The target is a metal-sulfur cluster assembly factor from Burkholderiales.

Target sequence: MASNPVGEALVAQARERLRQVMDPELGVNIVDLGLVESLHASAEGLALRMTLTSAACPMAESLLDEVEASLQALLPAPLQLDIELVFDPPWTPARMSAAARAQLGWGESAP

Starting minibinder sequence: SLREEFLERIIELYEELEGELAKAESPEASMEIIRRHIERLRAVIKEFGLEPSSEEYNLVRRLITKYRNLLRRVEAQQ

Predicted complex (target, then binder):
């Protein structure tokens, strides 16, 4: 897709909104945790592909509700939001940013 | 099969929604019907024990988002 400055600004704003959404188990925002696979803007709105830290996450509904609410706040009607869960490849701790590792004290409890 | 039961349940909910919306007498009635439909879709997740990795879970979540978009459009037309 050719570059679209307006769409790129929307994606940047959406990413910043997602940095305020915390994974309920780890207390780290989902961007720094590496859960966002792709984020794309179009004339129709915003499409997010994301994963979870576990394929059987019991907190998935509450996390997805918060993600939807955060992104809907950025999108006036009639712009649409689409969120797809993807689990290939599965999430691993290696996907965490340096900021996320610092926040969790990564390595302090490792054997 | 459980997949067939799931699909039948989704179709049933869709037909119920269409029937209720056809009878709605105001935008407020339509919004309440849509909100109730969203909650019925959430109940399907629990009813069928859908895990987040399943195709069925993903479908139900995308339908919920679709109906939230519809709800916003009805709200905007008032």
């Amino acid at each position: 897709m050719a570059s679209n400055p307006v769409g790129e600004a929307l994606v940047a704003q959406a990413r910043e909104r997602l940095r305020q959404v915390m994974d309920p188990e780890l207390g780290v925002n989902i961007v720094d945790l590496g859960l966002v696979e792709s984020l794309h803007a179009s004339a129709e709105g915003l499409a997010l592909r994301m994963t979870l830290t576990s394929a059987a996450c019991p907190m998935a509904e509450s996390l997805l509700d918060e993600v939807e609410a955060s992104l809907q706040a950025l999108l006036p009607a009639p712009l649409q939001l689409d969120i797809e869960l993807v689990f290939d490849p599965p999430w691993t701790p290696a996907r965490m940013s340096a900021a996320a590792r610092a926040q969790l004290g990564w390595g302090e409890s490792a054997p | 099969s459980l997949r067939e039961e799931f699909l039948e349940r989704i179709i049933e909910l869709y037909e119920e929604l269409e029937g209720e919306l056809a009878k709605a007498e105001s935008p407020e009635a339509s919004m309440e019907i849509i909100r109730r439909h969203i909650e019925r879709l959430r109940a399907v997740i629990k009813e069928f024990g859908l895990e987040p990795s399943s195709e069925e879970y993903n479908l139900v979540r995308r339908l919920i988002t679709k109906y939230r978009n519809l709800l916003r459009r009805v709200e905007a037309q008032q």

All structures and outcomes here are computed predictions, untested by experiment.

I only have budget for designs that improve binding. Does glutamine in place of the binder's Arg73 qualify?

Prediction: It qualifies; modelled binding goes up. On helix 3, arginine grazes target Gln80, while glutamine also brushes Ala77 and Pro78. Binder Arg72 loses its hydrogen bond to the backbone of target Leu79, so the contacts do not readily explain the gain. This design becomes the incumbent, the best so far and the base for further mutations.

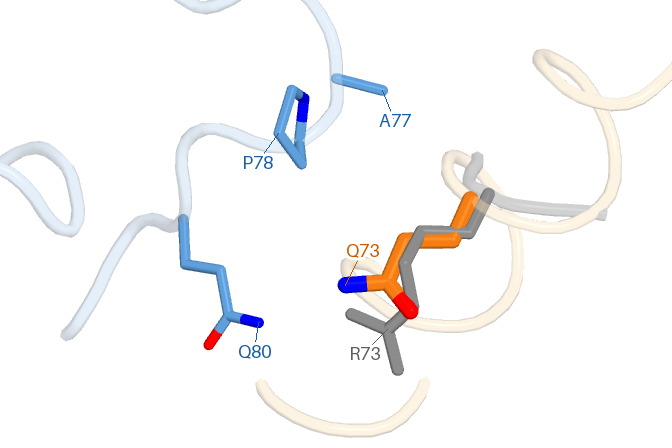
Glutamine (orange) in place of binder Arg73 (gray), with target Ala77, Pro78 and Gln80 (blue). Throughout, dashed lines are the polar contacts of just the one model drawn; only those that persist from model to model count as bonds in the text.

How is the favourability of binding affected by valine in place of binder Phe6 and arginine in place of Glu12?

Prediction: It goes up. Neither helix 1 position keeps contact with the target before or after, leaving the gain unexplained. Both mutations carry forward.

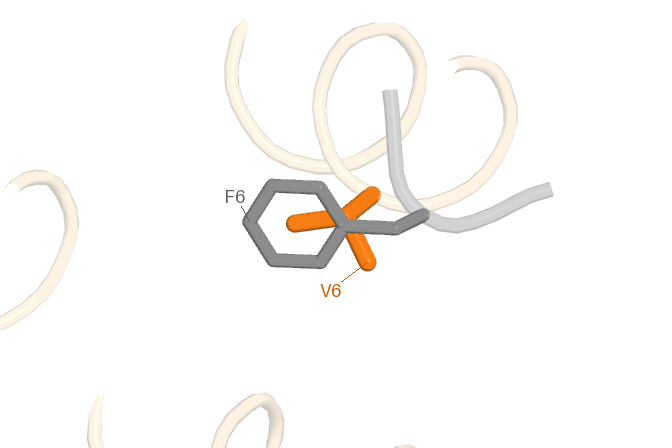
Valine in place of Phe6, with no target residue close enough to draw.

Can I order phenylalanine in place of binder Ile45 and asparagine in place of Ser53 without worrying about losing binding?

Prediction: No, binding is expected to drop. Phenylalanine sits more fully against target Glu61, and asparagine keeps the loop's contacts with target Ala55 and Phe87. However, binder Tyr57 loses its hydrogen bond to target Glu61 and its packing against Leu64. Binder Arg61 trades its salt bridge with Glu61 for a hydrogen bond to Leu64's backbone. The added bulk may disturb this network. The incumbent stays.

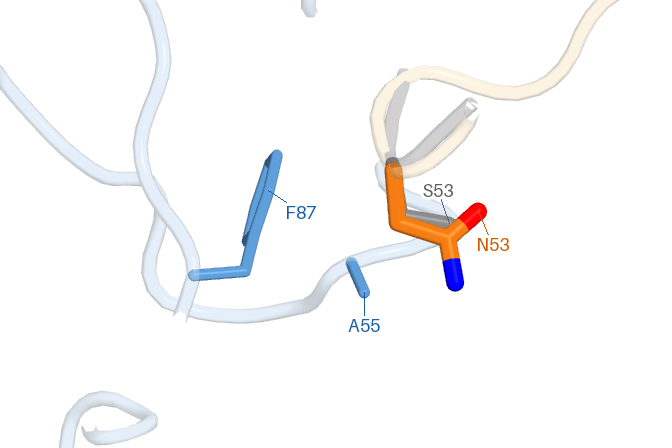
Asparagine in place of Ser53, with target Ala55 and Phe87.

Is alanine in place of binder Arg72, with glutamate in place of Ala76, affinity-enhancing, affinity-reducing or affinity-neutral?

Prediction: Affinity-neutral. Near the end of helix 3, alanine gives up hydrogen bonds to target Gln72 and the Leu75 backbone. Glutamate turns a faint touch on target Ala77 into packing against Pro76 and Ala77, plus a hydrogen bond to the latter's backbone. Loss and gain may cancel. Neither mutation is kept.

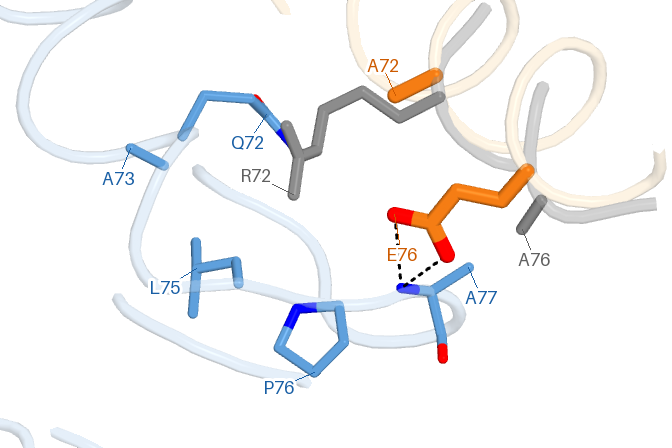
Alanine in place of Arg72 and glutamate in place of Ala76, with target Gln72, Leu75, Pro76 and Ala77.

What happens to affinity with alanine in place of both Glu18 and Glu28 in the binder?

Prediction: Computed affinity holds steady. These positions, on helices 1 and 2, make no lasting target contact with either side chain, which probably explains the indifference. The incumbent stays.

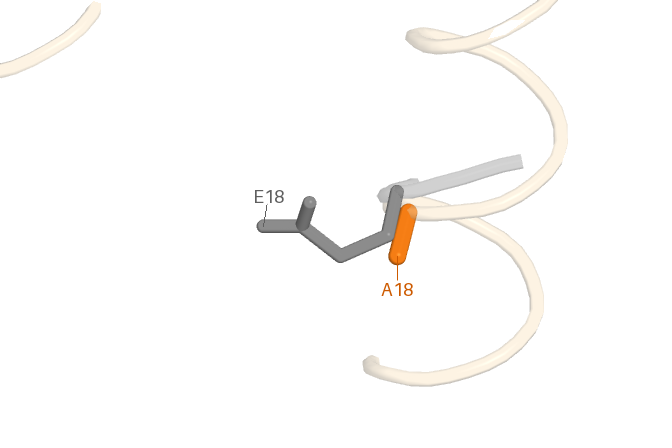
Alanine in place of Glu18, with no target residue close enough to draw.

What is the effect on affinity of methionine in place of binder Ile45 and isoleucine in place of Arg61?

Prediction: Modelled affinity decreases sharply. Ile45 only skims target Glu61, but Arg61, on helix 3, forms salt bridges with target Glu61, Asp65 and Glu68 and rests against Leu64. Isoleucine cannot pair with those acids, a plausible cause, although the mutations are not separated and no reliable bound structure emerges. Both are dropped.

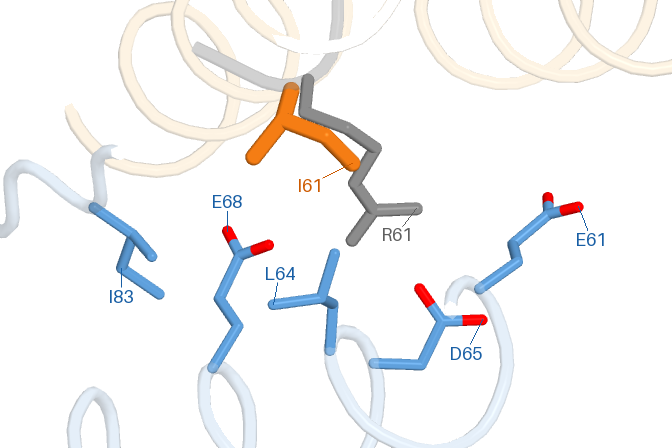
Isoleucine in place of Arg61, with target Glu61, Leu64, Asp65 and Glu68.

My budget covers only improved binders. Does glutamine in place of binder Tyr57, with glutamate in place of Arg61, qualify?

Prediction: It doesn't; predicted binding goes far down. Tyr57 hydrogen-bonds to target Glu61 and lies against Leu64 and Leu85. Glutamine removes that ring, while glutamate would bring negative charge to the acidic patch that Arg61 engages. Either could hurt, but the design's placement is too uncertain to read new contacts. The incumbent stays.

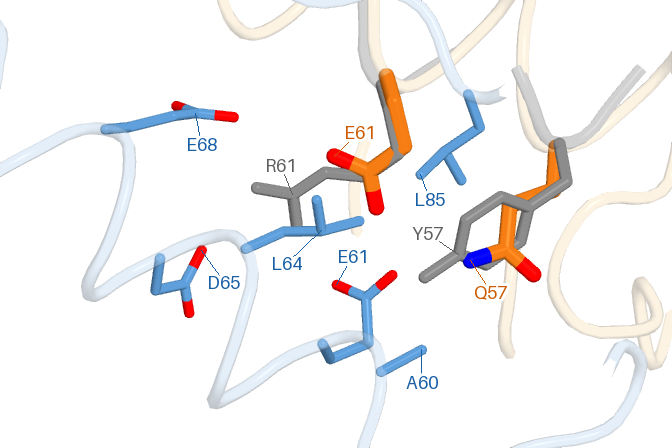
Glutamine in place of Tyr57 and glutamate in place of Arg61, laid onto the earlier design's pose, with target Glu61, Leu64, Asp65, Glu68 and Leu85.

How does the favourability of binding respond to threonine in place of binder Arg42 and tyrosine in place of Arg61?

Prediction: It goes down steeply. From helix 2, Arg42 joins Arg61 in pairing with target Glu61 and Asp65. Neutral replacements cannot form these salt bridges, which may be why no dependable binding arrangement is found. Neither is kept.

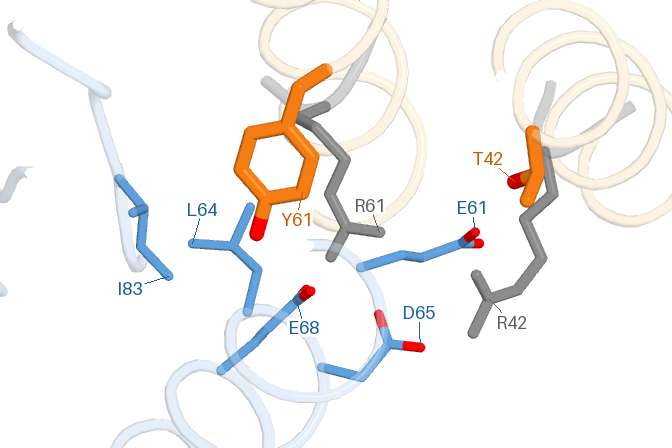
Threonine in place of Arg42 and tyrosine in place of Arg61, with target Glu61, Leu64, Asp65 and Glu68.

Can I order lysine in place of both Arg72 and Gln73 in the binder without risking binding?

Prediction: Yes, binding is expected to improve. Lys72 keeps the hydrogen bonds to target Gln72 and the Leu75 backbone, while its packing shifts from Gln72 to Ala77. Lys73 retains only a light touch on target Ala77. A slimmer tip at position 72 may suit this target loop, though the credit cannot be divided. Both join the incumbent.

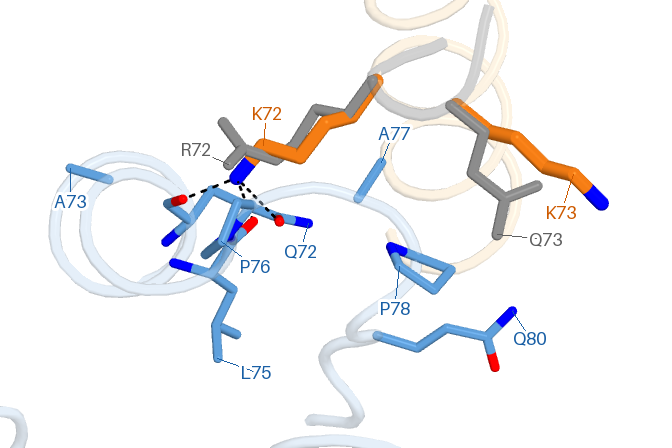
Lysine in place of Arg72 and Gln73, with target Gln72, Leu75, Ala77 and Gln80.

Does phenylalanine in place of binder Tyr57, with arginine in place of Lys72, count as affinity-enhancing, affinity-reducing or affinity-neutral?

Prediction: Strongly affinity-reducing. Phenylalanine preserves the ring's packing but lacks the hydroxyl that bonds to target Glu61. Arginine loses the hydrogen bond to target Gln72 and the packing against Ala77. Either change might contribute, and a new salt bridge from binder Arg62 to target Glu84 apparently fails to compensate. The incumbent stays.

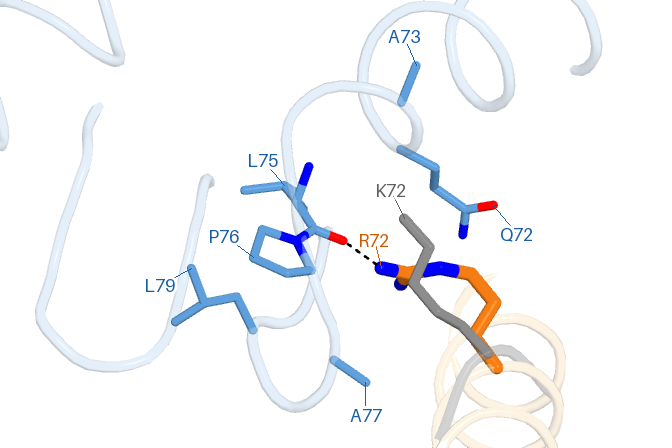
Arginine in place of Lys72, with target Gln72, Leu75, Ala77 and Leu79.

What happens to affinity when the binder has alanine in place of Glu51 and glutamate in place of Lys66?

Prediction: Computed affinity rises. Loop residue Glu51 brushes target Ala55 and Ala56; alanine brushes only Ala55. Lys66 has no steady partner, whereas glutamate sits near the like charge of target Asp82, normally a liability. These contacts do not account for the gain. Both mutations carry forward.

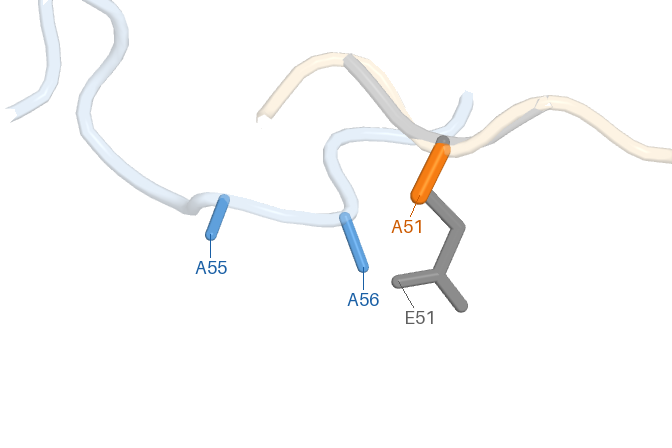
Alanine in place of Glu51, with target Ala55 and Ala56.

What effect does glycine in place of binder Ala43 have on affinity?

Prediction: No discernible effect. Neither residue engages the target steadily, and glycine's tendency to loosen helices brings no evident cost at this helix 2 position. Alanine stays.

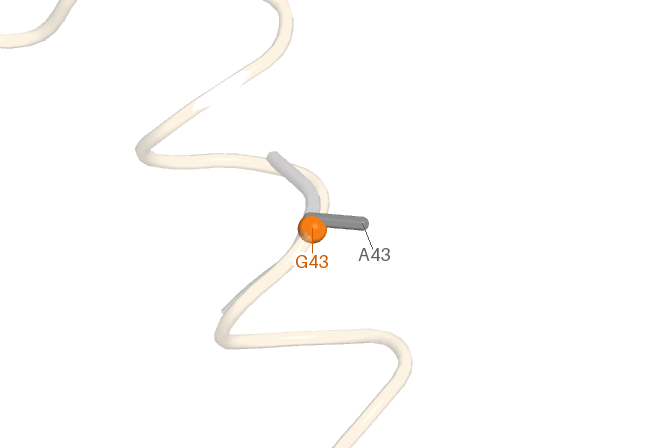
Glycine in place of Ala43, with no target residue close enough to draw.

I can pay only for better binding. Does lysine in place of binder Arg42, with arginine in place of Lys72, qualify?

Prediction: It doesn't; modelled binding goes down. Lys42 keeps the salt bridge to target Asp65 but loses Glu61, perhaps because its amine spans less than arginine's broad tip. Arg72 still bonds to target Gln72 and Leu79, but exchanges a backbone bond at Leu75 for others at Pro76 and Ala77. Binder Arg62 also stops resting against target Glu84. The cause is not isolated, and the incumbent stays.

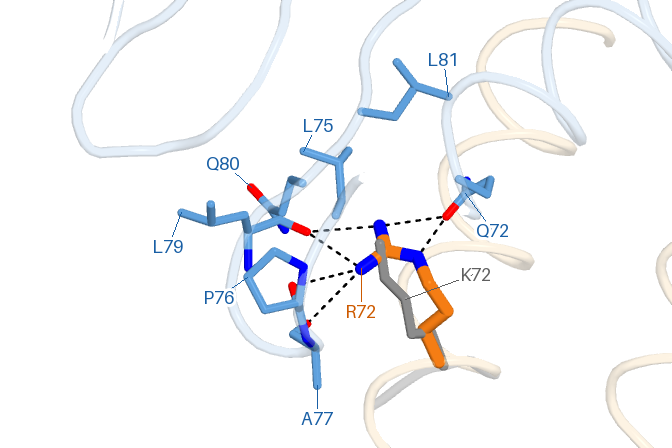
Arginine in place of Lys72, with target Gln72, Leu75, Pro76, Ala77 and Leu79.

How is the favourability of binding affected by phenylalanine in place of binder Tyr57 alone?

Prediction: It is essentially unaffected. The hydrogen bond to target Glu61 disappears, but the ring still covers Glu61, Leu64 and Leu85, and binder Ile45 settles against Glu61. The hydroxyl therefore seems dispensable. The earlier steep drop with Phe57 may reflect the accompanying Arg72 or the combination, though the incumbent has since changed. Tyrosine stays.

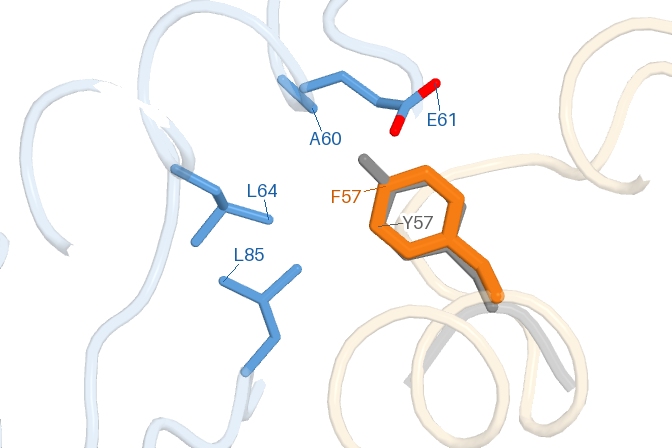
Phenylalanine in place of Tyr57, with target Ala60, Glu61, Leu64 and Leu85.

Can I order glutamate in place of binder Ile11 and glutamine in place of Lys73 without fear of losing binding?

Prediction: Yes, binding is expected to improve. Position 11, on helix 1, has no lasting target contact either way. Glutamine grazes target Pro78 and Gln80 as well as Ala77, too little to explain the gain or assign credit. This design becomes the incumbent.

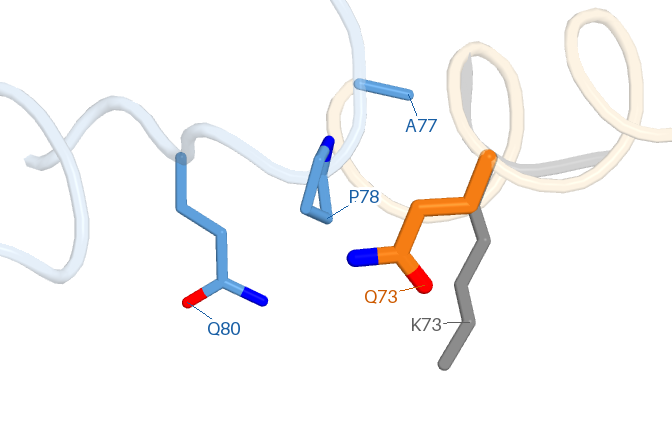
Glutamine in place of Lys73, with target Ala77, Pro78 and Gln80.

Is tryptophan in place of binder Tyr57, with asparagine in place of Arg62, affinity-enhancing, affinity-reducing or affinity-neutral?

Prediction: Strongly affinity-reducing. Tryptophan may be too bulky for tyrosine's seat on target Leu64 and Leu85, and short, neutral asparagine cannot reproduce Arg62's salt bridge with target Asp82. Both reasons are tentative, since the modelled complex is unreliable. Neither mutation is kept.

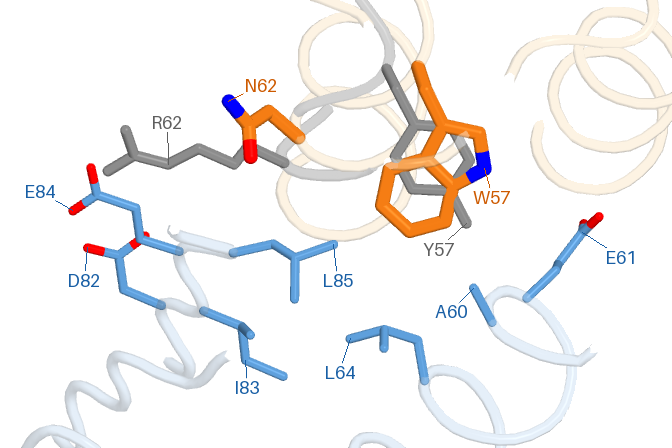
Tryptophan in place of Tyr57 and asparagine in place of Arg62, with target Glu61, Leu64, Asp82, Glu84 and Leu85.

The best design overall carries Val6, Glu11, Arg12, Ala51, Glu66, Lys72 and Gln73. It is predicted to be far better than the start, with a confidently modelled interface.

Final sequence: SLREEVLERIERLYEELEGELAKAESPEASMEIIRRHIERLRAVIKEFGLAPSSEEYNLVRRLITEYRNLLKQVEAQQ

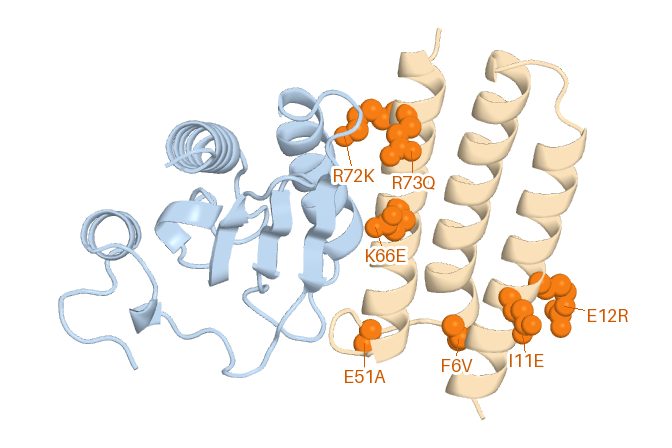
The final complex, with the target pale blue, the binder pale orange and side chains that differ from the start as orange spheres.

Against this target, the predictions favor binder arginines at 42, 61 and 68, facing the target's acidic Glu61, Asp65 and Glu68, and at 62, facing Asp82. Binder position 57 suits tyrosine or phenylalanine against target Leu64 and Leu85. Near the target's Ala77 loop, they favor glutamine over arginine at binder position 73 and lean toward lysine at 72, though that position never changes alone.

The best design also retains binder Pro52 and Ser53 against the target's Ala55 loop, and polar Asn58, Thr65 and Asn69, which hydrogen-bond to the target's Leu85 backbone, Glu68 and Gln72 respectively. None of these is probed on its own.

Judging from paired mutations, the predictions favor avoiding neutral or acidic residues at binder position 61, replacements for Arg42 or Arg62, and glutamine or tryptophan at 57.